Mutations in a nanobody directed at an Enterobacter antitoxin

The target is an antitoxin from the Enterobacter cloacae complex, possibly a single domain of it. The site spans strands bearing Ile11, Phe18 and Ile20, a loop around Asp47, and a helix presenting Asp73, Glu74 and Lys77.

Target sequence: MKSYITVHSCIIGSGNDFEIDYSSDCMHFEKRDKAIKHGLKNQGSDDFNVGVVDDGRLVSLDWMNEVVSSDPDELHKIELAIGLND

Starting binder, a 124-residue nanobody: QVQLVESGGGLVQAGGSLRLSCAASGRTDSIELIGWFRQAPGKEREFVAAISSILGKTYYADSVKGRFTISRDNAKNTVYLQMNSLKPEDTAVYYCAAKPSEYKRSPGEKLYYWGQGTQVTVSS

The predicted pose of the binder on its target:
């Protein structure tokens, strides 16, 4: 069964290091537009993607209703970083 | 390996505009994050703007939001920083920087690539 979450990100680092820091409150929604409304309500910025979760696995990320990532290795990294199954 | 070459810096009056370019060459398909940092004399290098190929989104420091726009031309492997409404406090050396995907990185390849920098000076 598919569900939708919000995934937030920012740039962190100093000196010569930098990376994307991922986070999510891991609230699952049954419809994409509910996840979008949640992301817009819970922050004063537009810095989030919608994650698609299928059977506990992050299977895609989208931006503006277009899929921007479905690479399993990159999605698994994000899944661990946000603690999806913790 | 990745090489980054900045251009477009210069002297501009406050309120003016400049467009910086960062041409990337080499293994550019491995880059997951590319963007701009700046360092003013006597200060630490600070984040300005970046674009992620993974997330398809852009990031901005609060001090530049609404004034600077980062964009990418994938055909030219070039990233641009359009700087509008420039202020004297924007004066700095601007560096292009790139982070390759850890899943596409070859053994021995660098974790980060940096350009040589381009000077931006905003006079009052």
């Amino acid at each position: 069964m598919k569900s939708y979450i919000t995934v937030h990100s920012c740039i962190i680092g100093s000196g010569n290091d930098f990376e994307i820091d991922y986070s999510s409150d891991c609230m699952h929604f049954e419809k994409r537009d509910k996840a979008i409304k949640h992301g817009l309500k819970n922050q004063g910025s537009d810095d989030f993607n919608v994650g698609v979760v299928d059977d506990g696995r992050l299977v895609s990320l989208d931006w503006m209703n277009e899929v921007v990532s479905s690479d399993p290795d990159e999605l698994h990294k994000i899944e661990l970083a946000i603690g999806l199954n913790d | 390996q990745v090489q980054l070459v900045e251009s477009g810096g210069g002297l501009v009056q406050a309120g003016g505009s400049l467009r910086l370019s960062c041409a990337a060459s080499g293994r550019t398909d491995s880059i997951e994050l590319i963007g701009w940092f700046r360092q003013a004399p006597g200060k630490e290098r600070e984040f300005v703007a970046a674009i992620s190929s993974i997330l398809g989104k852009t990031y901005y420091a609060d001090s530049v939001k609404g004034r600077f726009t980062i964009s990418r031309d994938n055909a030219k492997n070039t990233v641009y920083l359009q700087m509008n409404s420039l202020k004297p406090e924007d004066t700095a050396v601007y560096y292009c920087a790139a982070k390759p995907s850890e899943y596409k990185r070859s053994p021995g390849e660098k974790l980060y690539y940096w350009g040589q920098g381009t000077q931006v000076t905003v006079s009052s």

All structures and binding outcomes here are computed, and none is measured. Numbering is sequential along each chain and follows no antibody scheme. Every mutation is in the binder, and each design is compared with its parent, the best design so far.

The first design combines p.Lys99Trp and p.Tyr103His in CDR3. Lys99 packs on target Phe18 and Glu19, while Tyr103 lies against the target helix and hydrogen-bonds to the backbone of its Asp73. Introducing the pair decreases predicted affinity. No reliable pose emerges, and although tryptophan may be too bulky, neither mutation can be blamed individually.

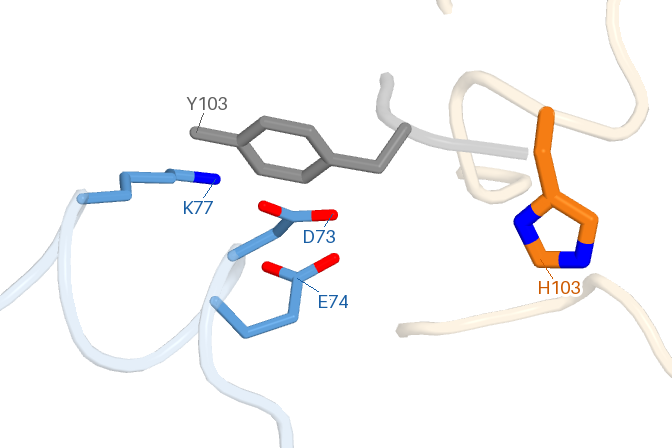
The p.Tyr103His variant is laid onto the parent's pose near Asp73, Glu74 and Lys77, with the old side chain gray, the new one orange and target residues blue. In every panel, a dashed line is a polar contact in that particular model; some don't hold up in repeat predictions, and the text doesn't count them.

The next design pairs p.Leu33Glu in CDR1 with p.Ala98Met in CDR3. Leu33 rests on target Ile11, Phe18, Glu19 and Ile20, and Ala98 grazes Phe18. Predicted binding worsens, and the binder cannot be placed with confidence. A carboxylate on this largely hydrophobic patch is a plausible cause, though methionine may contribute.

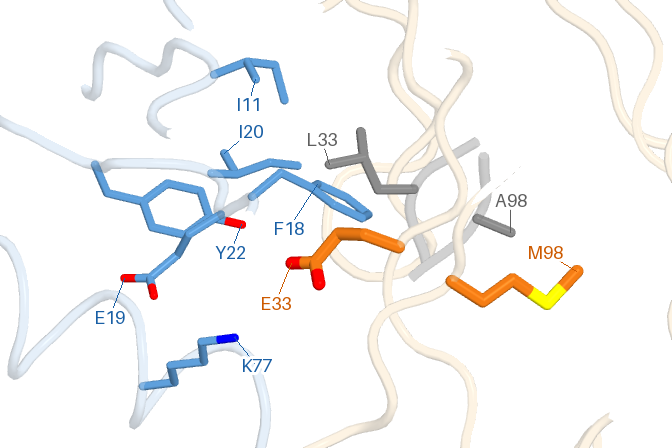
Mutations p.Leu33Glu and p.Ala98Met are shown with target Ile11, Phe18, Glu19 and Ile20.

In CDR2, p.Ser52Tyr replaces a serine that only brushes target Ile20. For predicted binding, the mutation is harmful. The pose becomes uncertain, perhaps because there is no room for a ring.

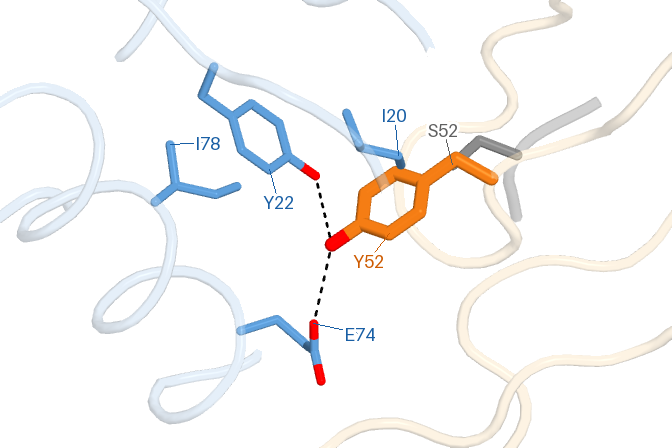
Mutation p.Ser52Tyr is shown with target Ile20, Tyr22 and Glu74.

Also in CDR2, p.Lys57Gln replaces a lysine that packs on target Asp47 and hydrogen-bonds to its backbone and to Ser9. If glutamine is introduced, binding is expected to stay about the same, so the parent is retained. The same contacts form, suggesting that they need a hydrogen-bonding side chain but no positive charge.

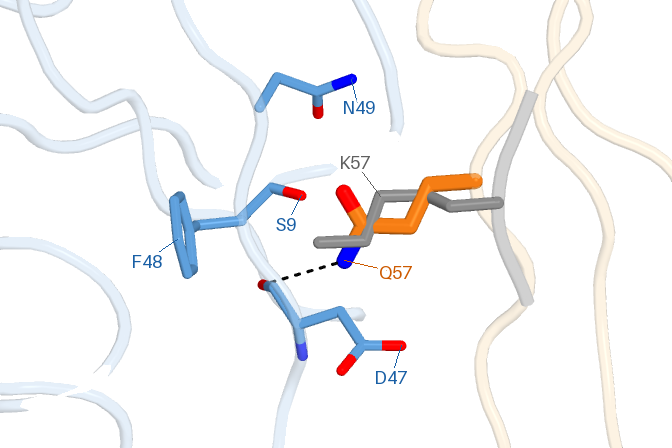
Mutation p.Lys57Gln is shown with target Ser9, Asp47, Phe48 and Asn49.

Combining p.Ser52Tyr with p.Lys57Met alters both the serine near target Ile20 and the lysine bonded to target Ser9 and Asp47. Modelling suggests that the pair hinders recognition, and no dependable pose results. Methionine lacks lysine's hydrogen-bonding group, but Tyr52 alone is already disruptive, so little can be inferred about Met57.

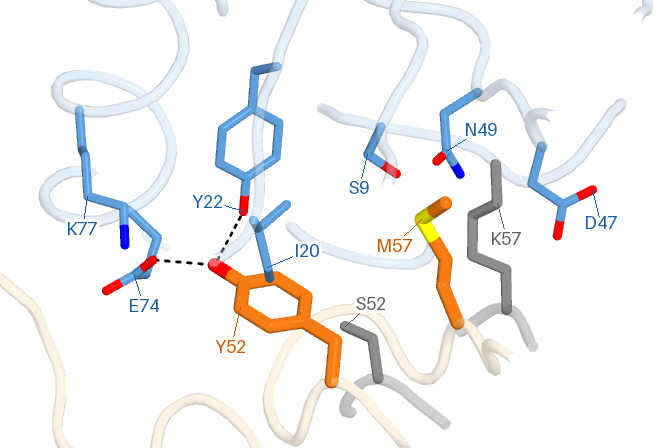
Mutations p.Ser52Tyr and p.Lys57Met are shown with target Ser9, Ile20, Tyr22 and Asp47.

Another CDR2 design carries p.Lys57Tyr and p.Thr58Ile. Lys57 engages target Ser9 and Asp47, whereas Thr58 has no steady contact. This variant is predicted to bind less tightly than the parent. Its placement is unresolved, and a rigid ring may fit poorly where flexible lysine and glutamine fit, although Ile58 is not tested separately.

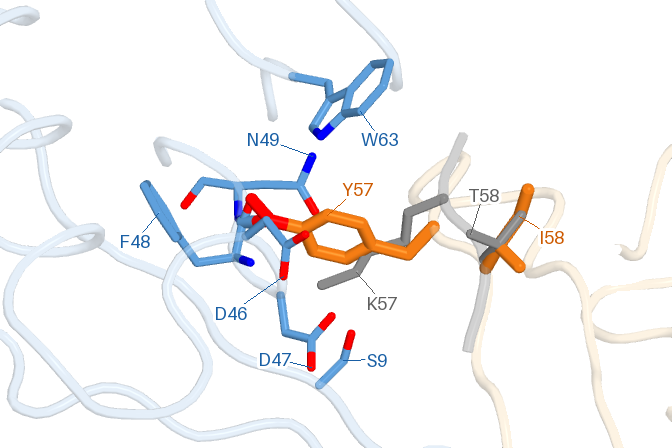
Mutations p.Lys57Tyr and p.Thr58Ile are shown with target Ser9, Asp47, Phe48 and Asn49.

Mutation p.Ile54Arg replaces a CDR2 isoleucine that packs on target Glu74. Introducing it into this parent lowers predicted affinity. With no trustworthy pose, the contacts cannot explain why arginine fares poorly beside an acidic residue.

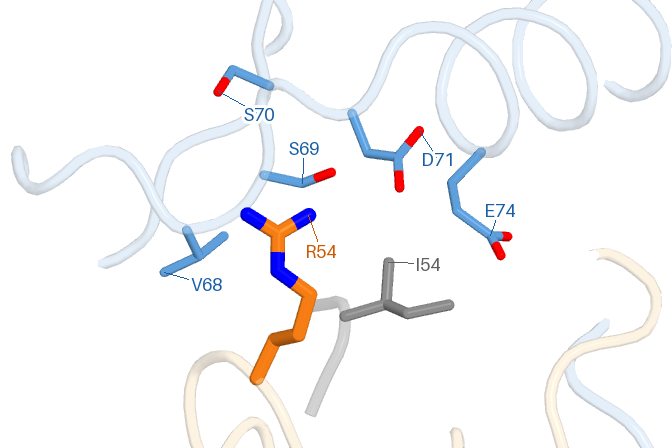
The p.Ile54Arg variant is laid onto the parent's pose near target Val68, Asp71 and Glu74.

Mutation p.Tyr103Arg removes the ring that covers target Asp73, Glu74 and Lys77 and hydrogen-bonds to the Asp73 backbone. Predicted binding holds, and the parent stays. Arginine packs on Asp73 and forms a salt bridge with target Asp71, which may offset the lost contacts.

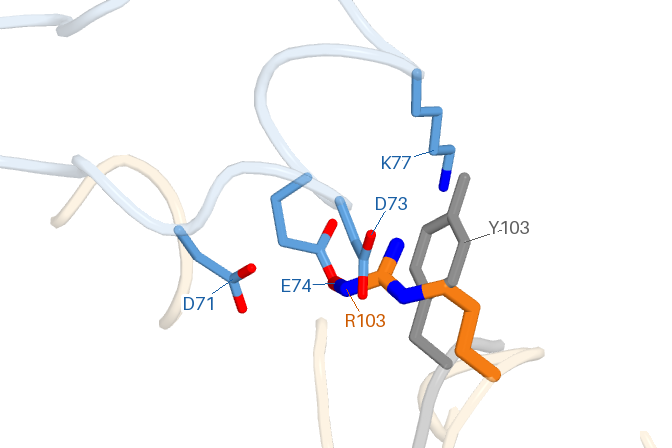
Mutation p.Tyr103Arg is shown with target Asp71, Asp73, Glu74 and Lys77.

With p.Tyr103Thr, the same tyrosine on the target helix gives way to a small polar residue. For predicted binding this is inconsequential, and it is not adopted. Threonine packs on target Asp73 and Glu74 and hydrogen-bonds to the latter, so varied side chains appear able to serve here.

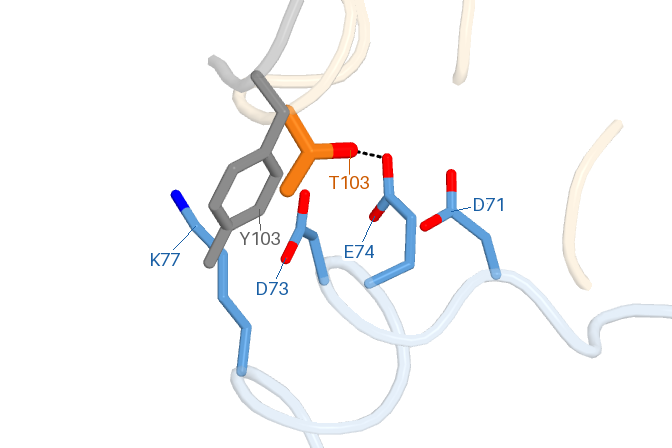
Mutation p.Tyr103Thr is shown with target Asp73, Glu74 and Lys77.

The next design joins p.Glu32Asp in CDR1 to p.Tyr112Asp in CDR3. Glu32 forms a salt bridge with target Lys77 but lies near Glu74, and Tyr112 packs on target Asp17 and Phe18, hydrogen-bonding to the Phe18 backbone. If both are replaced, binding is expected to change little, and the parent stands. The salt bridge and tyrosine contacts vanish, and Asp112 faces the like charge of Asp17. New packing of binder Ala50 on Phe18 and binder Glu102 on Lys77 may compensate.

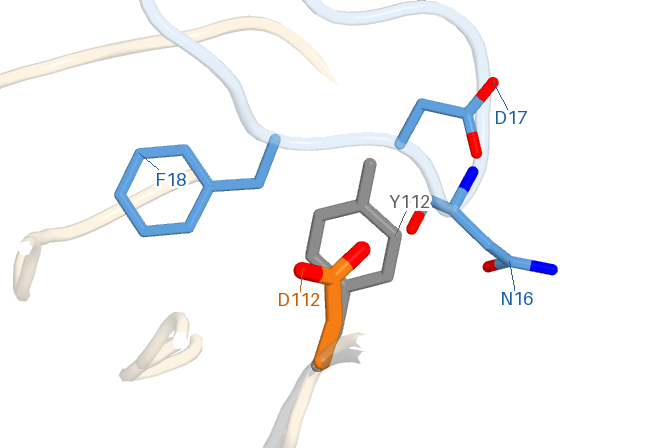
Mutation p.Tyr112Asp is shown with target Asn16, Asp17 and Phe18.

In CDR2, p.Gly56His accompanies p.Lys57Gln. Gly56 scarcely reaches target Val68, and Lys57 bonds to target Ser9 and Asp47. Modelling suggests that the pair enhances recognition, and this design becomes the parent. His56 packs on target Trp63 and Val68, while Gln57 packs on Asp47 and Phe48 and now hydrogen-bonds to Asn49 and the Phe48 backbone. Because Gln57 alone is neutral, the gain probably depends on histidine, through its own packing or by repositioning its neighbor.

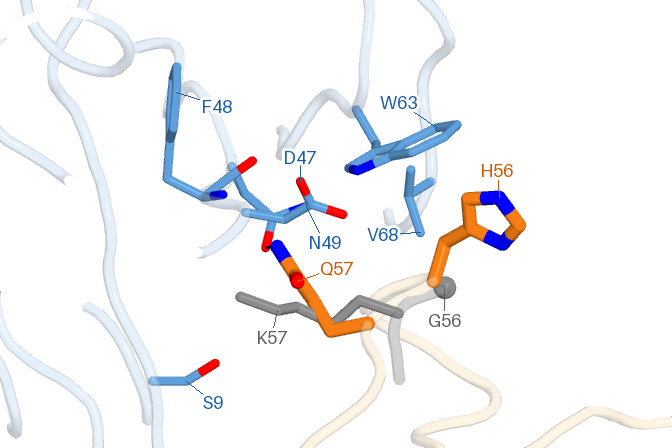
Mutations p.Gly56His and p.Lys57Gln are shown with target Asp47, Phe48, Asn49, Trp63 and Val68.

Next come p.Tyr59Met in CDR2 and p.Lys104Asp in CDR3. Tyr59 lies along target Ser9, Cys10 and Ile11 and hydrogen-bonds to Ser9, while Lys104 makes no lasting contact. The variant is predicted to bind less tightly than the parent. Met59 keeps only Ile11, the pose shifts, and binder Phe47 and Ala50 leave Ile11. Loss of the tyrosine is the likelier cause, though the charge reversal may matter.

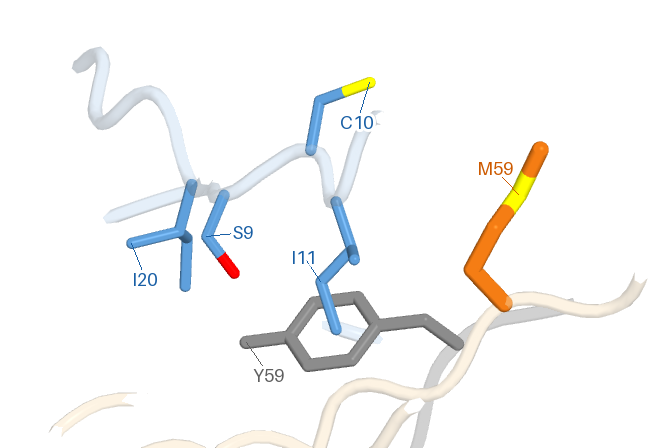
Mutation p.Tyr59Met is shown with target Ser9, Cys10 and Ile11.

Mutations p.Thr58His and p.Tyr103Phe replace a threonine without steady contacts and a tyrosine that, in this parent, packs on target Asp73 and Glu74. Introducing them increases predicted affinity, and both are carried forward. Phe103 also reaches target Lys77, as does binder Glu102, while His58 forms no stable contact. Broader packing on the helix may help, but credit cannot be assigned to either mutation.

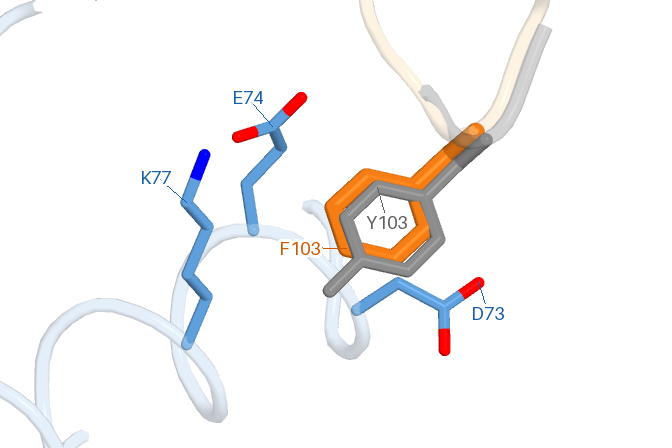
Mutation p.Tyr103Phe is shown with target Asp73, Glu74 and Lys77.

The following design pairs p.Leu55Glu in CDR2 with p.Ser101Asn in CDR3. Leu55 packs on target Ile20 and Tyr22 and makes a backbone hydrogen bond to Asn49, and Ser101 hydrogen-bonds to target Glu74. Predicted binding worsens. Glu55 packs only on target Val68, and Asn101 merely skims the helix. Either loss could be responsible, and new bonds from binder Glu32 to Lys77 and Ser53 to Glu74 apparently fail to compensate.

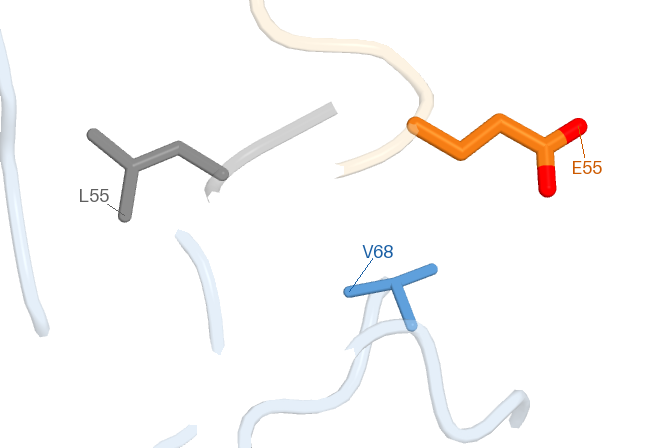
Mutation p.Leu55Glu is shown near target Val68, with the parent laid onto the new pose.

Mutation p.Leu33Ile alters the leucine seated on target Ile11, Phe18, Glu19 and Ile20. For predicted binding it is beneficial, and the design becomes the parent. Isoleucine touches the same residues, so its partners do not explain the gain. Its branching may subtly reseat the binder, whose Glu32 now packs on Ile20 and whose His58 backbone bonds to target Asp47, although some packing elsewhere is lost.

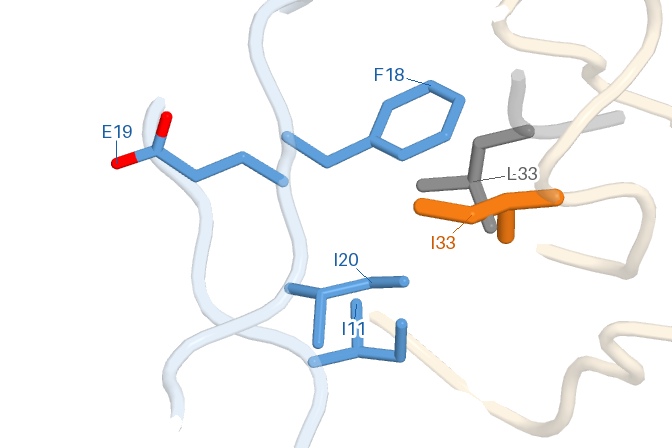
Mutation p.Leu33Ile is shown with target Ile11, Phe18, Glu19 and Ile20.

Mutation p.Ile54Arg is then applied to this parent, where Ile54 only grazes target Val68. With arginine introduced, binding is expected to improve, and the mutation is kept. Arg54 forms a salt bridge with target Glu74 and hydrogen-bonds to the Val68 backbone, while binder His56 gains a hydrogen bond to target Glu66. The same mutation is unfavorable in the starting design, so the intervening changes probably allow arginine to reach these partners.

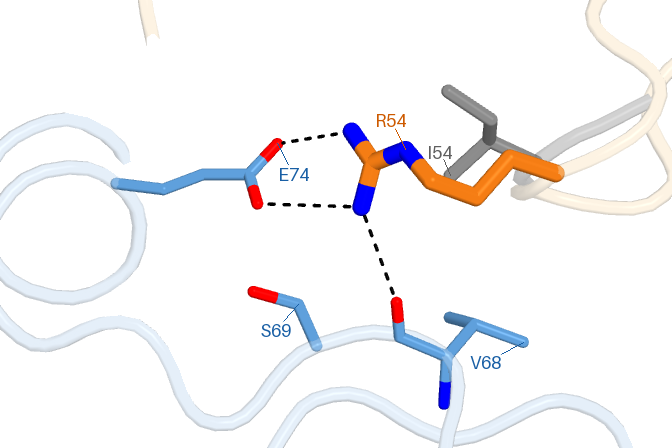
Mutation p.Ile54Arg is shown with target Val68, Ser69 and Glu74.

The best design overall carries p.Leu33Ile, p.Ile54Arg, p.Gly56His, p.Lys57Gln, p.Thr58His and p.Tyr103Phe. It is predicted to bind far better than the starting design, with a confidently modelled interface.

Final sequence: QVQLVESGGGLVQAGGSLRLSCAASGRTDSIEIIGWFRQAPGKEREFVAAISSRLHQHYYADSVKGRFTISRDNAKNTVYLQMNSLKPEDTAVYYCAAKPSEFKRSPGEKLYYWGQGTQVTVSS

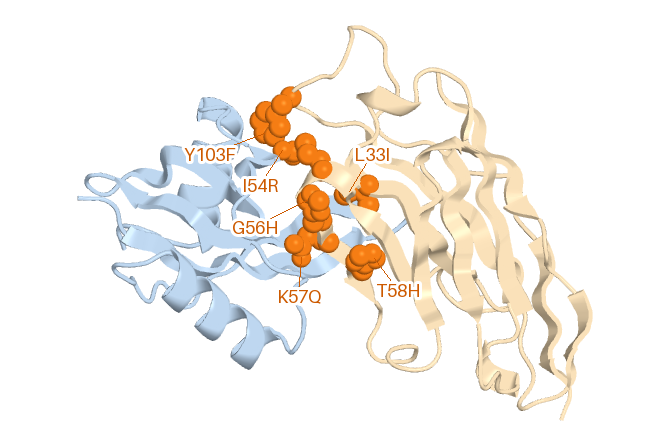
The final complex is shown with the target pale blue, the binder pale orange and side chains that differ from the start as orange spheres.

The predictions favor a binder that covers target Ile11, Phe18 and Ile20 with hydrophobic side chains, preferably isoleucine at binder position 33, supported by framework Phe37, Phe47 and Trp114. In CDR2 they favor retaining Leu55 against target Tyr22 and Tyr59 along target Ser9 to Ile11. They also favor His56 on target Trp63, with hydrogen-bonding Gln57 and His58 beside target Asp47 to Asn49. Arg54 suits target Glu74, but only in the later background. On the target helix, binder position 103 tolerates varied residues, with phenylalanine in the best design, and binder Glu102 pairs with Lys77.

The predictions disfavor tyrosine at binder position 52. With less certainty, because these mutations occur only in pairs, they also argue against acidic residues at 33 or 55, large aromatic residues at 57 or 99, and loss of Tyr59.